# Minibinder design against SMP-30/Gluconolactonase/LRE-like region domain-containing protein

Target sequence: MGRVEDLWQTPGPRPNGLQASPDGLWVIDAENSHLYKLDHDTGQIITEVPTDTYKPSGLTVAGDEVWVASTHNSRLYRLNIDGSTIEYRDPPGVGVRDRRDSGPSYIRPHGMEYLGDGTMWVSVKPALRNYLVTVSTLDVIKSIPTPGSAPHGIAWNGEALWCGDRAMGAIHKLHPETGEILEEILIPDPEVHGLTIHDGALLFCCDPTRRVCRIEIT

Starting binder: DDDNDDDVDYTLEQLITMYKEHAEVLENNYKAYLAGFDPEAFKKFARKMLKEMKKILKRIEKKLKE

Modelled complex:
């Protein structure tokens, strides 16, 4: 089924989130917590900056700002493009919100996708839901179930939400009102982590192989 | 996913909500299976999902004994 093309490898050891922009591919790394912007054609570093995030696994770009899902301390960070923190907020969903007092947080945001209209999708465990929220307030507009138990990257194509899932080894096209699985692309190897759409194709990254892969979607 | 939440003290209401949400995910995968998507992917996923849902049920049962 879907042809997976290897493009190049990320410079960081644990690529976990991707977001395409016209001028580069943004990557958030779960091990070093660095925010990268990479050349679309070569994967070479355009910028690399540290962040205050903890084991992050998702990001999206909203204008001149970057939102990062700081997965293992249960925070959504709003960053300047230089990686410095503007603020952090509680993610949506069911669970205990951790301030890193004494134990692991349990609301674990993963994929994020800004829609260009002041809203963004956020995939969250343990709820196993994709939440559509206002960027300014994080008020939940609606939510749909994830396609599986290990949601990671998500991407919006203008009418449907694509969602990668490590437990299923698959990328799914989801109906944005119901969560119904409309398409399924099996990814037996490598595992899907970050996901984005660039030039009409899906791009995904794989931890720990550092691979960035492309899938045509027609 | 390798996330471990065994030490999190969820409320009973939170656990019931998590169970319902997991069941909805399983139901959507079953609908995809009925629509002709890969049956082996569904079977593999359903087994993983049942393990997660059993953990939630055990936590509900423990909460009811407190």
């Amino acid at each position: 089924m879907g042809r997976v093309e290897d493009l190049w490898q990320t410079p960081g050891p644990r690529p976990n989130g991707l977001q395409a922009s016209p001028d580069g591919l943004w990557v958030i790394d779960a091990e070093n917590s660095h925010l990268y912007k990479l050349d679309h054609d070569t994967g070479q570093i355009i910028t690399e900056v540290p962040t205050d995030t903890y084991k992050p696994s998702g990001l999206t770009v909203a204008g001149d700002e970057v939102w990062v899902a700081s997965t293992h301390n249960s925070r959504l960070y709003r960053l300047n493009i230089d990686g410095s923190t503007i603020e952090y907020r509680d993610p949506p969903g069911v669970g205990v919100r951790d301030r890193r007092d004494s134990g692991p947080s349990y609301i674990r945001p993963h994929g994020m996708e800004y829609l260009g209209d002041g809203t963004m999708w956020v995939s969250v465990k343990p709820a196993l839901r994709n939440y559509l929220v206002t960027v300014s307030t994080l008020d939940v507009i609606k939510s749909i179930p994830t396609p599986g138990s290990a949601p990671h990257g998500i991407a919006w194509n203008g009418e449907a939400l694509w969602c990668g899932d490590r437990a299923m080894g698959a990328i799914h096209k989801l109906h944005p009102e119901t969560g119904e699985i409309l398409e399924e692309i099996l990814i037996p190897d490598p595992e899907v982590h970050g996901l984005t759409i660039h030039d009409g194709a899906l791009l995904f990254c794989c931890d720990p192989t550092r691979r960035v892969c492309r899938i045509e979607i027609t | 996913d390798d996330d471990n939440d065994d030490d999190v003290d969820y409320t009973l209401e939170q656990l019931i909500t998590m169970y319902k949400e997991h069941a909805e995910v399983l139901e959507n995968n079953y609908k995809a299976y009925l629509a002709g998507f890969d049956p082996e992917a569904f079977k593999k996923f359903a087994r993983k999902m049942l393990k997660e849902m059993k953990k939630i049920l055990k936590r509900i049962e423990k909460k009811l004994k407190e």

All structures here are computed, as is every judgment of whether a change strengthens, weakens or preserves binding.

## V8I and A32S

This mutant underperforms the starting design in silico. Originally, binder loop residue V8 lies against target V96 and Y106, and A32, in helix 1, against target I181. The mutant cannot be placed reliably, leaving the cause unresolved.

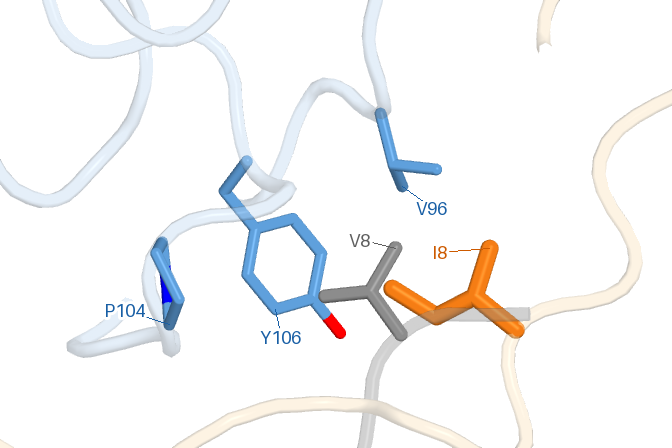
V8I near target V96, P104 and Y106, with the old side chain gray, the new one orange and target residues blue. Dashes in these pictures mark polar contacts in a single prediction; the text goes by what most predictions agree on, which may be fewer bonds.

## D5W and V25D

The pair is predicted to be neutral, and the starting design remains the running best. The binder adopts a different pose: loop position 5 leaves target Y106 for G103 and P104, while position 25 in helix 1 trades target L128 and G148 for a salt bridge with R97.

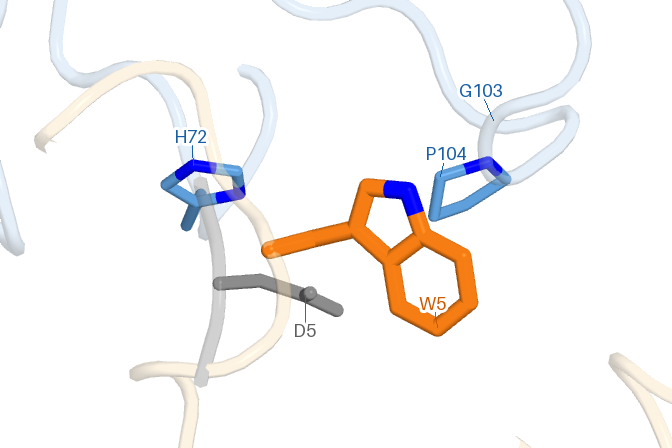
D5W near target H72, G103 and P104, with the old binder laid onto the new pose.

## H22L and V25M

Predicted binding is weaker. Both original helix 1 residues touch target L128, and V25 also meets G148. Nonpolar replacements seem reasonable beside a leucine, but no dependable pose emerges to show what goes wrong.

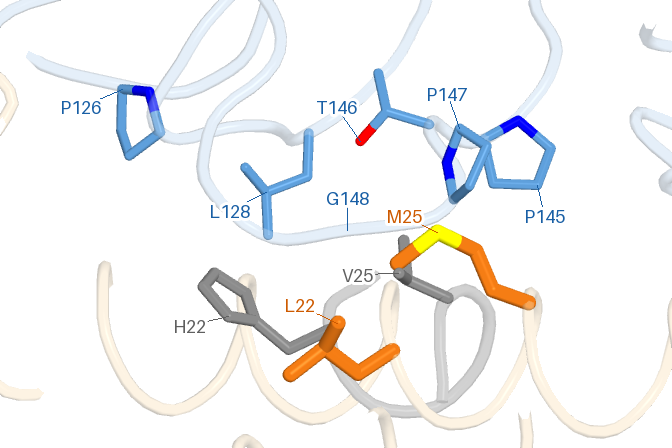
H22L and V25M near target P126, L128, P147 and G148.

## D5Y and A41V

This mutant outperforms the starting design by a wide margin in silico and becomes the running best. Y5 keeps the contact with target Y106 and adds P126. In helix 2, V41 rests against target L186, which alanine only grazed. Both replacements plausibly bury more nonpolar surface, though their shares cannot be separated.

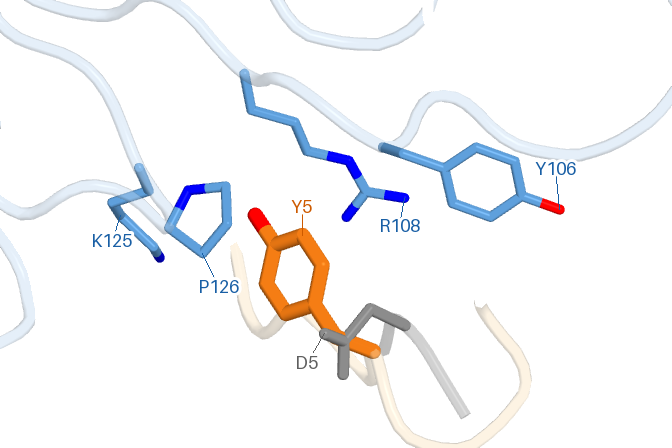
D5Y near target Y106, R108, K125 and P126.

## D9I and E21V

The combination is predicted to be strongly deleterious. Binder loop residue D9 has no lasting target contact, whereas E21, in helix 1, lies along target A127 and R129. A short, branched valine may cover that surface poorly, but the mutant has no reliable pose to confirm this.

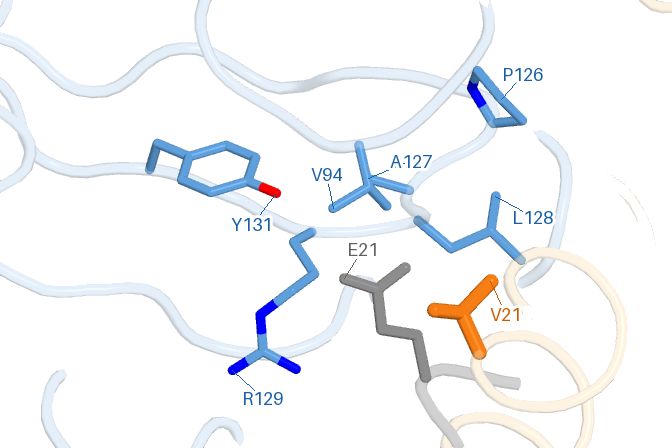
E21V near target A127, L128 and R129.

## Y5I and E24R

Predicted binding is much weaker. The replacements remove the binder's ring beside target Y106 and P126 and reverse the charge of E24, a helix 1 residue that forms a salt bridge with target R129 and touches P145. Repulsion between arginines is plausible, although the mutant's placement is uncertain.

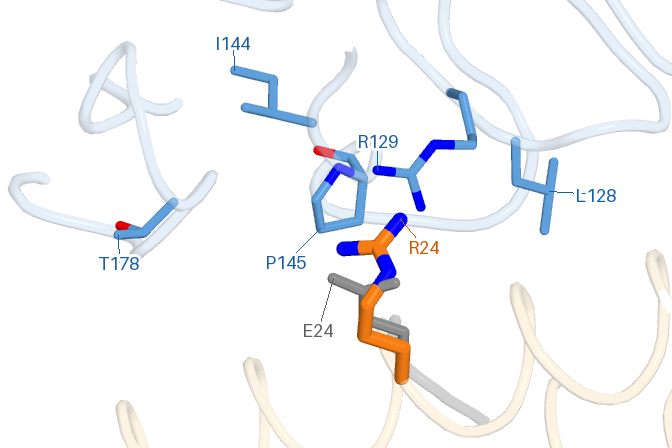
E24R near target R129 and P145, with the mutant laid onto the earlier pose.

## Y5D and V41K

This mutant falls far short of the running best in silico. D5 still touches target Y106 but loses P126, and binder N29 loses target M168. K41 keeps target L186 and gains a salt bridge with E184 and a hydrogen bond to the M168 backbone. These polar gains may not repay the cost of burying a charge or losing the tyrosine.

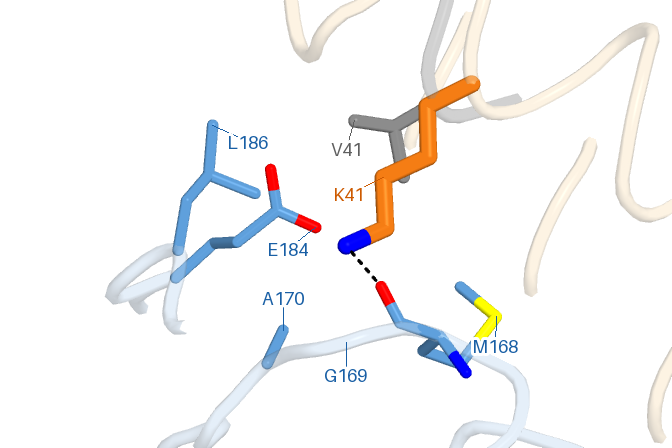
V41K near target M168, E184 and L186.

## D38S and F45V

The pair is predicted to be beneficial and is carried forward into the running best. In the loop between the helices, D38 only brushes target E184 and L186; S38 makes a backbone hydrogen bond to E184 and removes a negative charge near it. In helix 2, V45 retains target M168 but gives up G148 and S149.

The smaller side chain may let this helix settle differently: binder K48 now reaches target S149, M49 reaches L128, and V41 moves from L186 to E184. Binder V25 and N29 lose target G148 and M168, respectively.

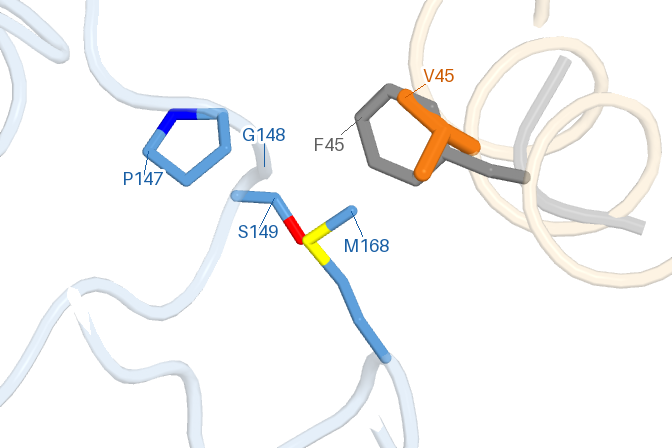
F45V near target G148, S149 and M168.

## D3E and E24D

Predicted binding is about the same, so neither replacement is kept. The longer E3, in the binder's N-terminal loop, adds a salt bridge with target R108 to the one with K125. The shorter D24 still pairs with target R129 but loses P145. Keeping both charges may be what matters.

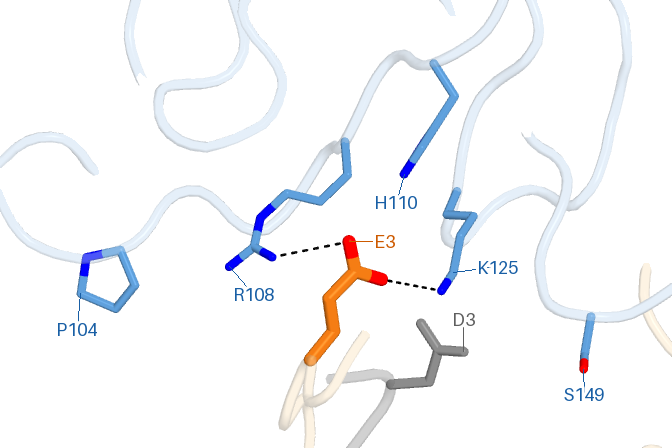
D3E near target R108 and K125.

## Y5D and E24Q

This mutant underperforms in silico. Binder Y5 rests on target P126, whereas D5 finds no steady partner. Q24 keeps target P145 but exchanges the R129 salt bridge for a hydrogen bond. Either loss could outweigh the contact binder V25 regains with target G148.

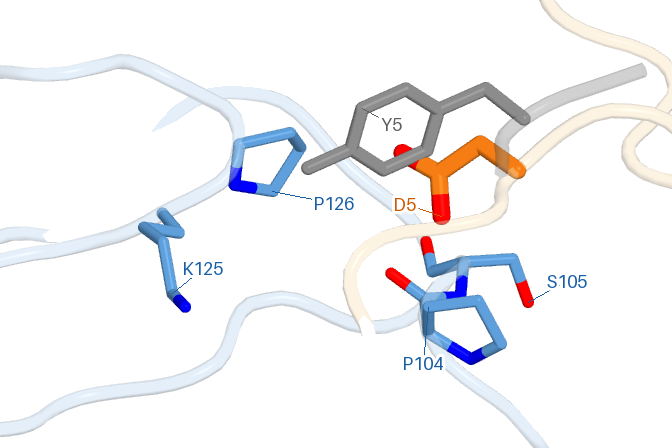
Y5D near target K125 and P126.

## E21V and E24T

Together these are predicted to be strongly deleterious, and no trustworthy pose results. Both binder glutamates adjoin target R129, so the mutant loses reach and complementary charge there. Valine and threonine also suit helices less well. E21V has now appeared in two large losses, though never alone.

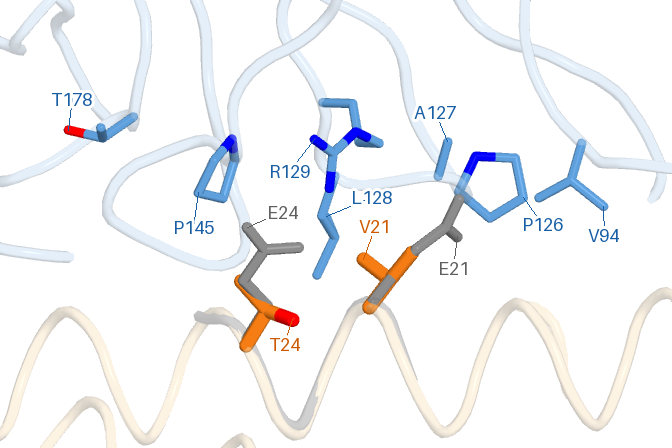
E21V and E24T near target A127, R129 and P145, with the mutant laid onto the earlier pose.

## V8A and K44N

The effect is predicted to be neutral, and the running best stands. Binder V8 only skims target V96 and P104, while A8 sits against V96 and S105. In helix 2, N44 drops lysine's faint contacts with target A167 and M168. Binder Y10 gains a hydrogen bond to the target S105 backbone, perhaps offsetting D3's lost salt bridge with K125 and Y5's lost contact with P126.

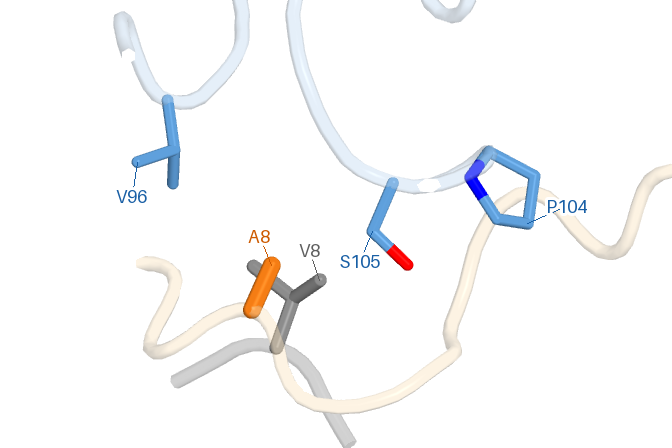
V8A near target V96, P104 and S105.

## V8I and M18A

Predicted binding is essentially unchanged, and the mutant is set aside. I8 reaches target Y106, while position 18 in helix 1 exchanges target V94 and P126 for R97. Binder Y10, Q14 and E21 also engage R97, as Q14 leaves target V94 and E21 leaves R129. The new contacts appear to balance the old.

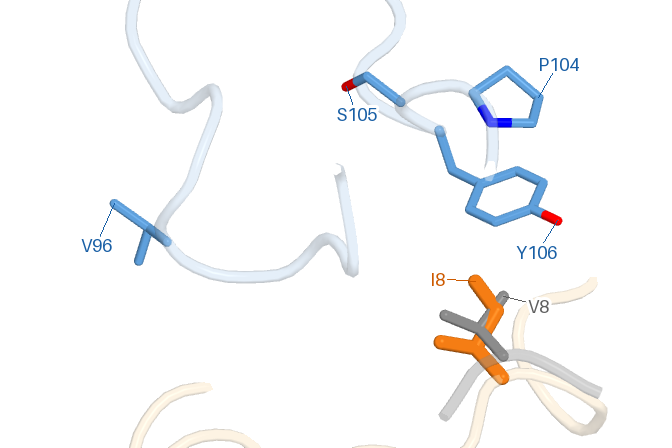
V8I near target V96, P104 and Y106.

## N29K and A32E

This mutant underperforms badly in silico. In helix 1, N29 hydrogen-bonds to the target P147 backbone and A32 fits against target I181. Long, charged side chains may be hard to accommodate here, but the complex is too uncertain to tell.

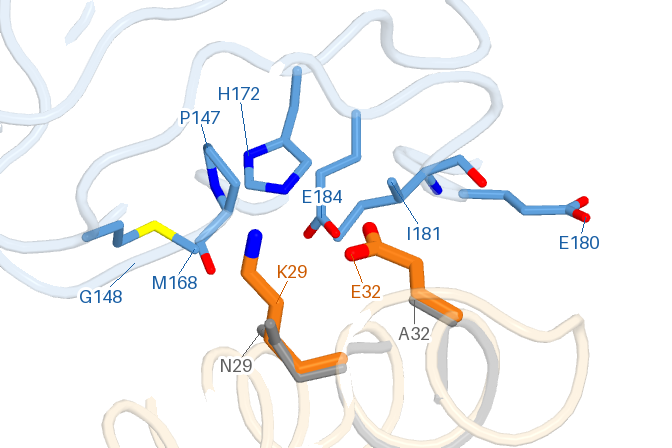
N29K and A32E near target P147 and I181, with the mutant laid onto the earlier pose.

## D3S and Y5L

The replacements are predicted to be neutral and are not retained. S3 trades the salt bridge with target K125 for a glancing contact, and L5 loses target P126. Neither lost contact seems essential in this design.

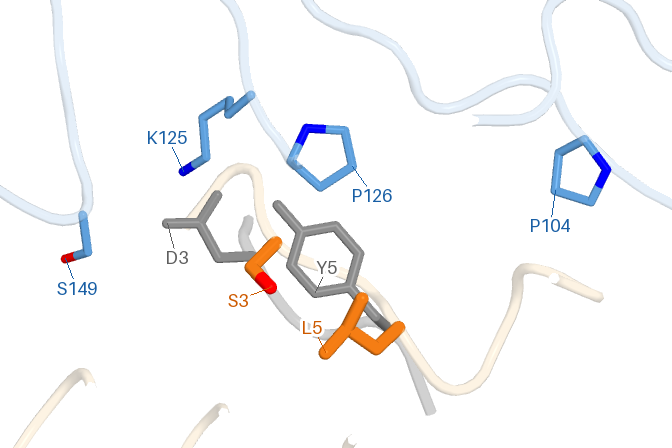
D3S and Y5L near target K125 and P126.

## N28R and M49Q

Predicted binding is far weaker. Binder N28, in helix 1, hydrogen-bonds to the target G179 backbone, and M49, in helix 2, touches target L128 and S149. Arginine may crowd the first site and glutamine may be too polar for the second, but no convincing pose is available to check either idea.

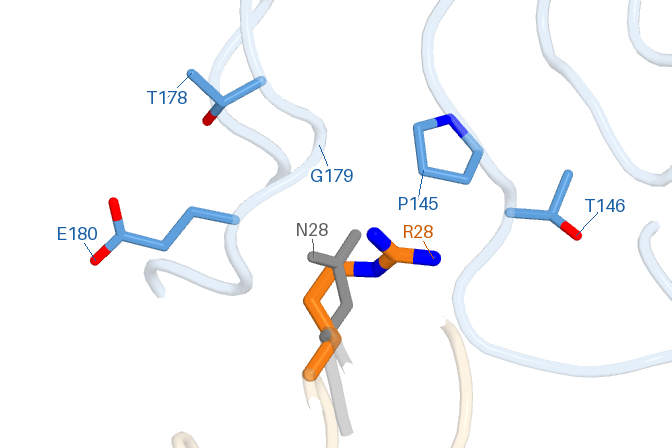
N28R near target T178, G179 and E180.

## E21F and H22R

This mutant outperforms the running best in silico and replaces it. F21 keeps the contacts with target A127 and R129, so position 21 need not be acidic; a broad ring may cover that surface as valine cannot. R22 retains target L128 and adds a hydrogen bond to the P126 backbone. Elsewhere, binder D1 gains target R166 and V25 loses L128. Neither replacement can be credited alone.

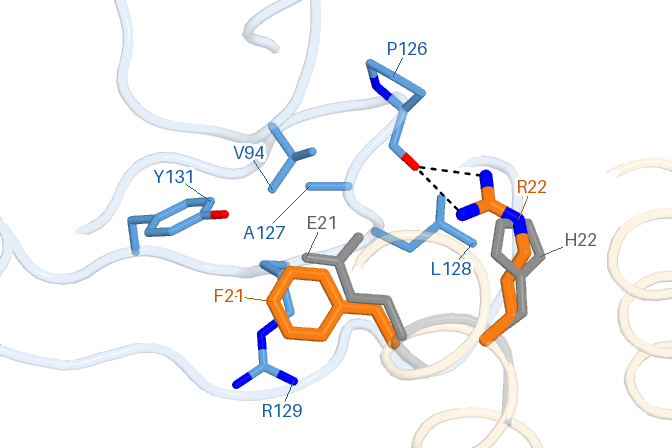
E21F and H22R near target P126, A127, L128 and R129.

## Overall best design

The best design carries D5Y, E21F, H22R, D38S, A41V and F45V, and its predicted binding is much stronger than the starting design's.

Final binder: DDDNYDDVDYTLEQLITMYKFRAEVLENNYKAYLAGFSPEVFKKVARKMLKEMKKILKRIEKKLKE

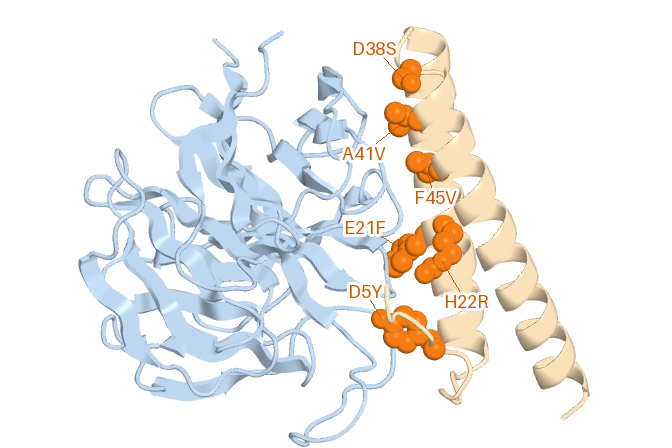
The final complex, with the target pale blue, the binder pale orange and side chains that differ from the start as orange spheres.

## What the target wants

Because the replacements come in pairs, preferences at single positions are inferences. Along helix 1, the predictions favor a large aromatic at binder position 21 against target A127 and R129, a long hydrogen-bond donor at 22 for the P126 backbone, and an acid at 24 opposite R129. They also favor keeping N28 and N29 for the target G179 and P147 backbones, and a small nonpolar residue at 32 beside target I181.

Further along, the preferred binder has aromatic F37 over target I181 to E184, a small uncharged residue at 38, compact valines at 41 and 45 by target E184 and M168, and methionine at 49 against target L128. The N-terminal loop is more forgiving. Its acids pair with target R108, K125 and R166, and tyrosine at 5 fares better than aspartate, although leucine is tolerated alongside D3S.

The predictions argue against valine at binder position 21, loss of the acid at 24, long charged side chains at 28, 29, 32 or 41, and glutamine at 49. A new salt bridge does not by itself ensure stronger predicted binding.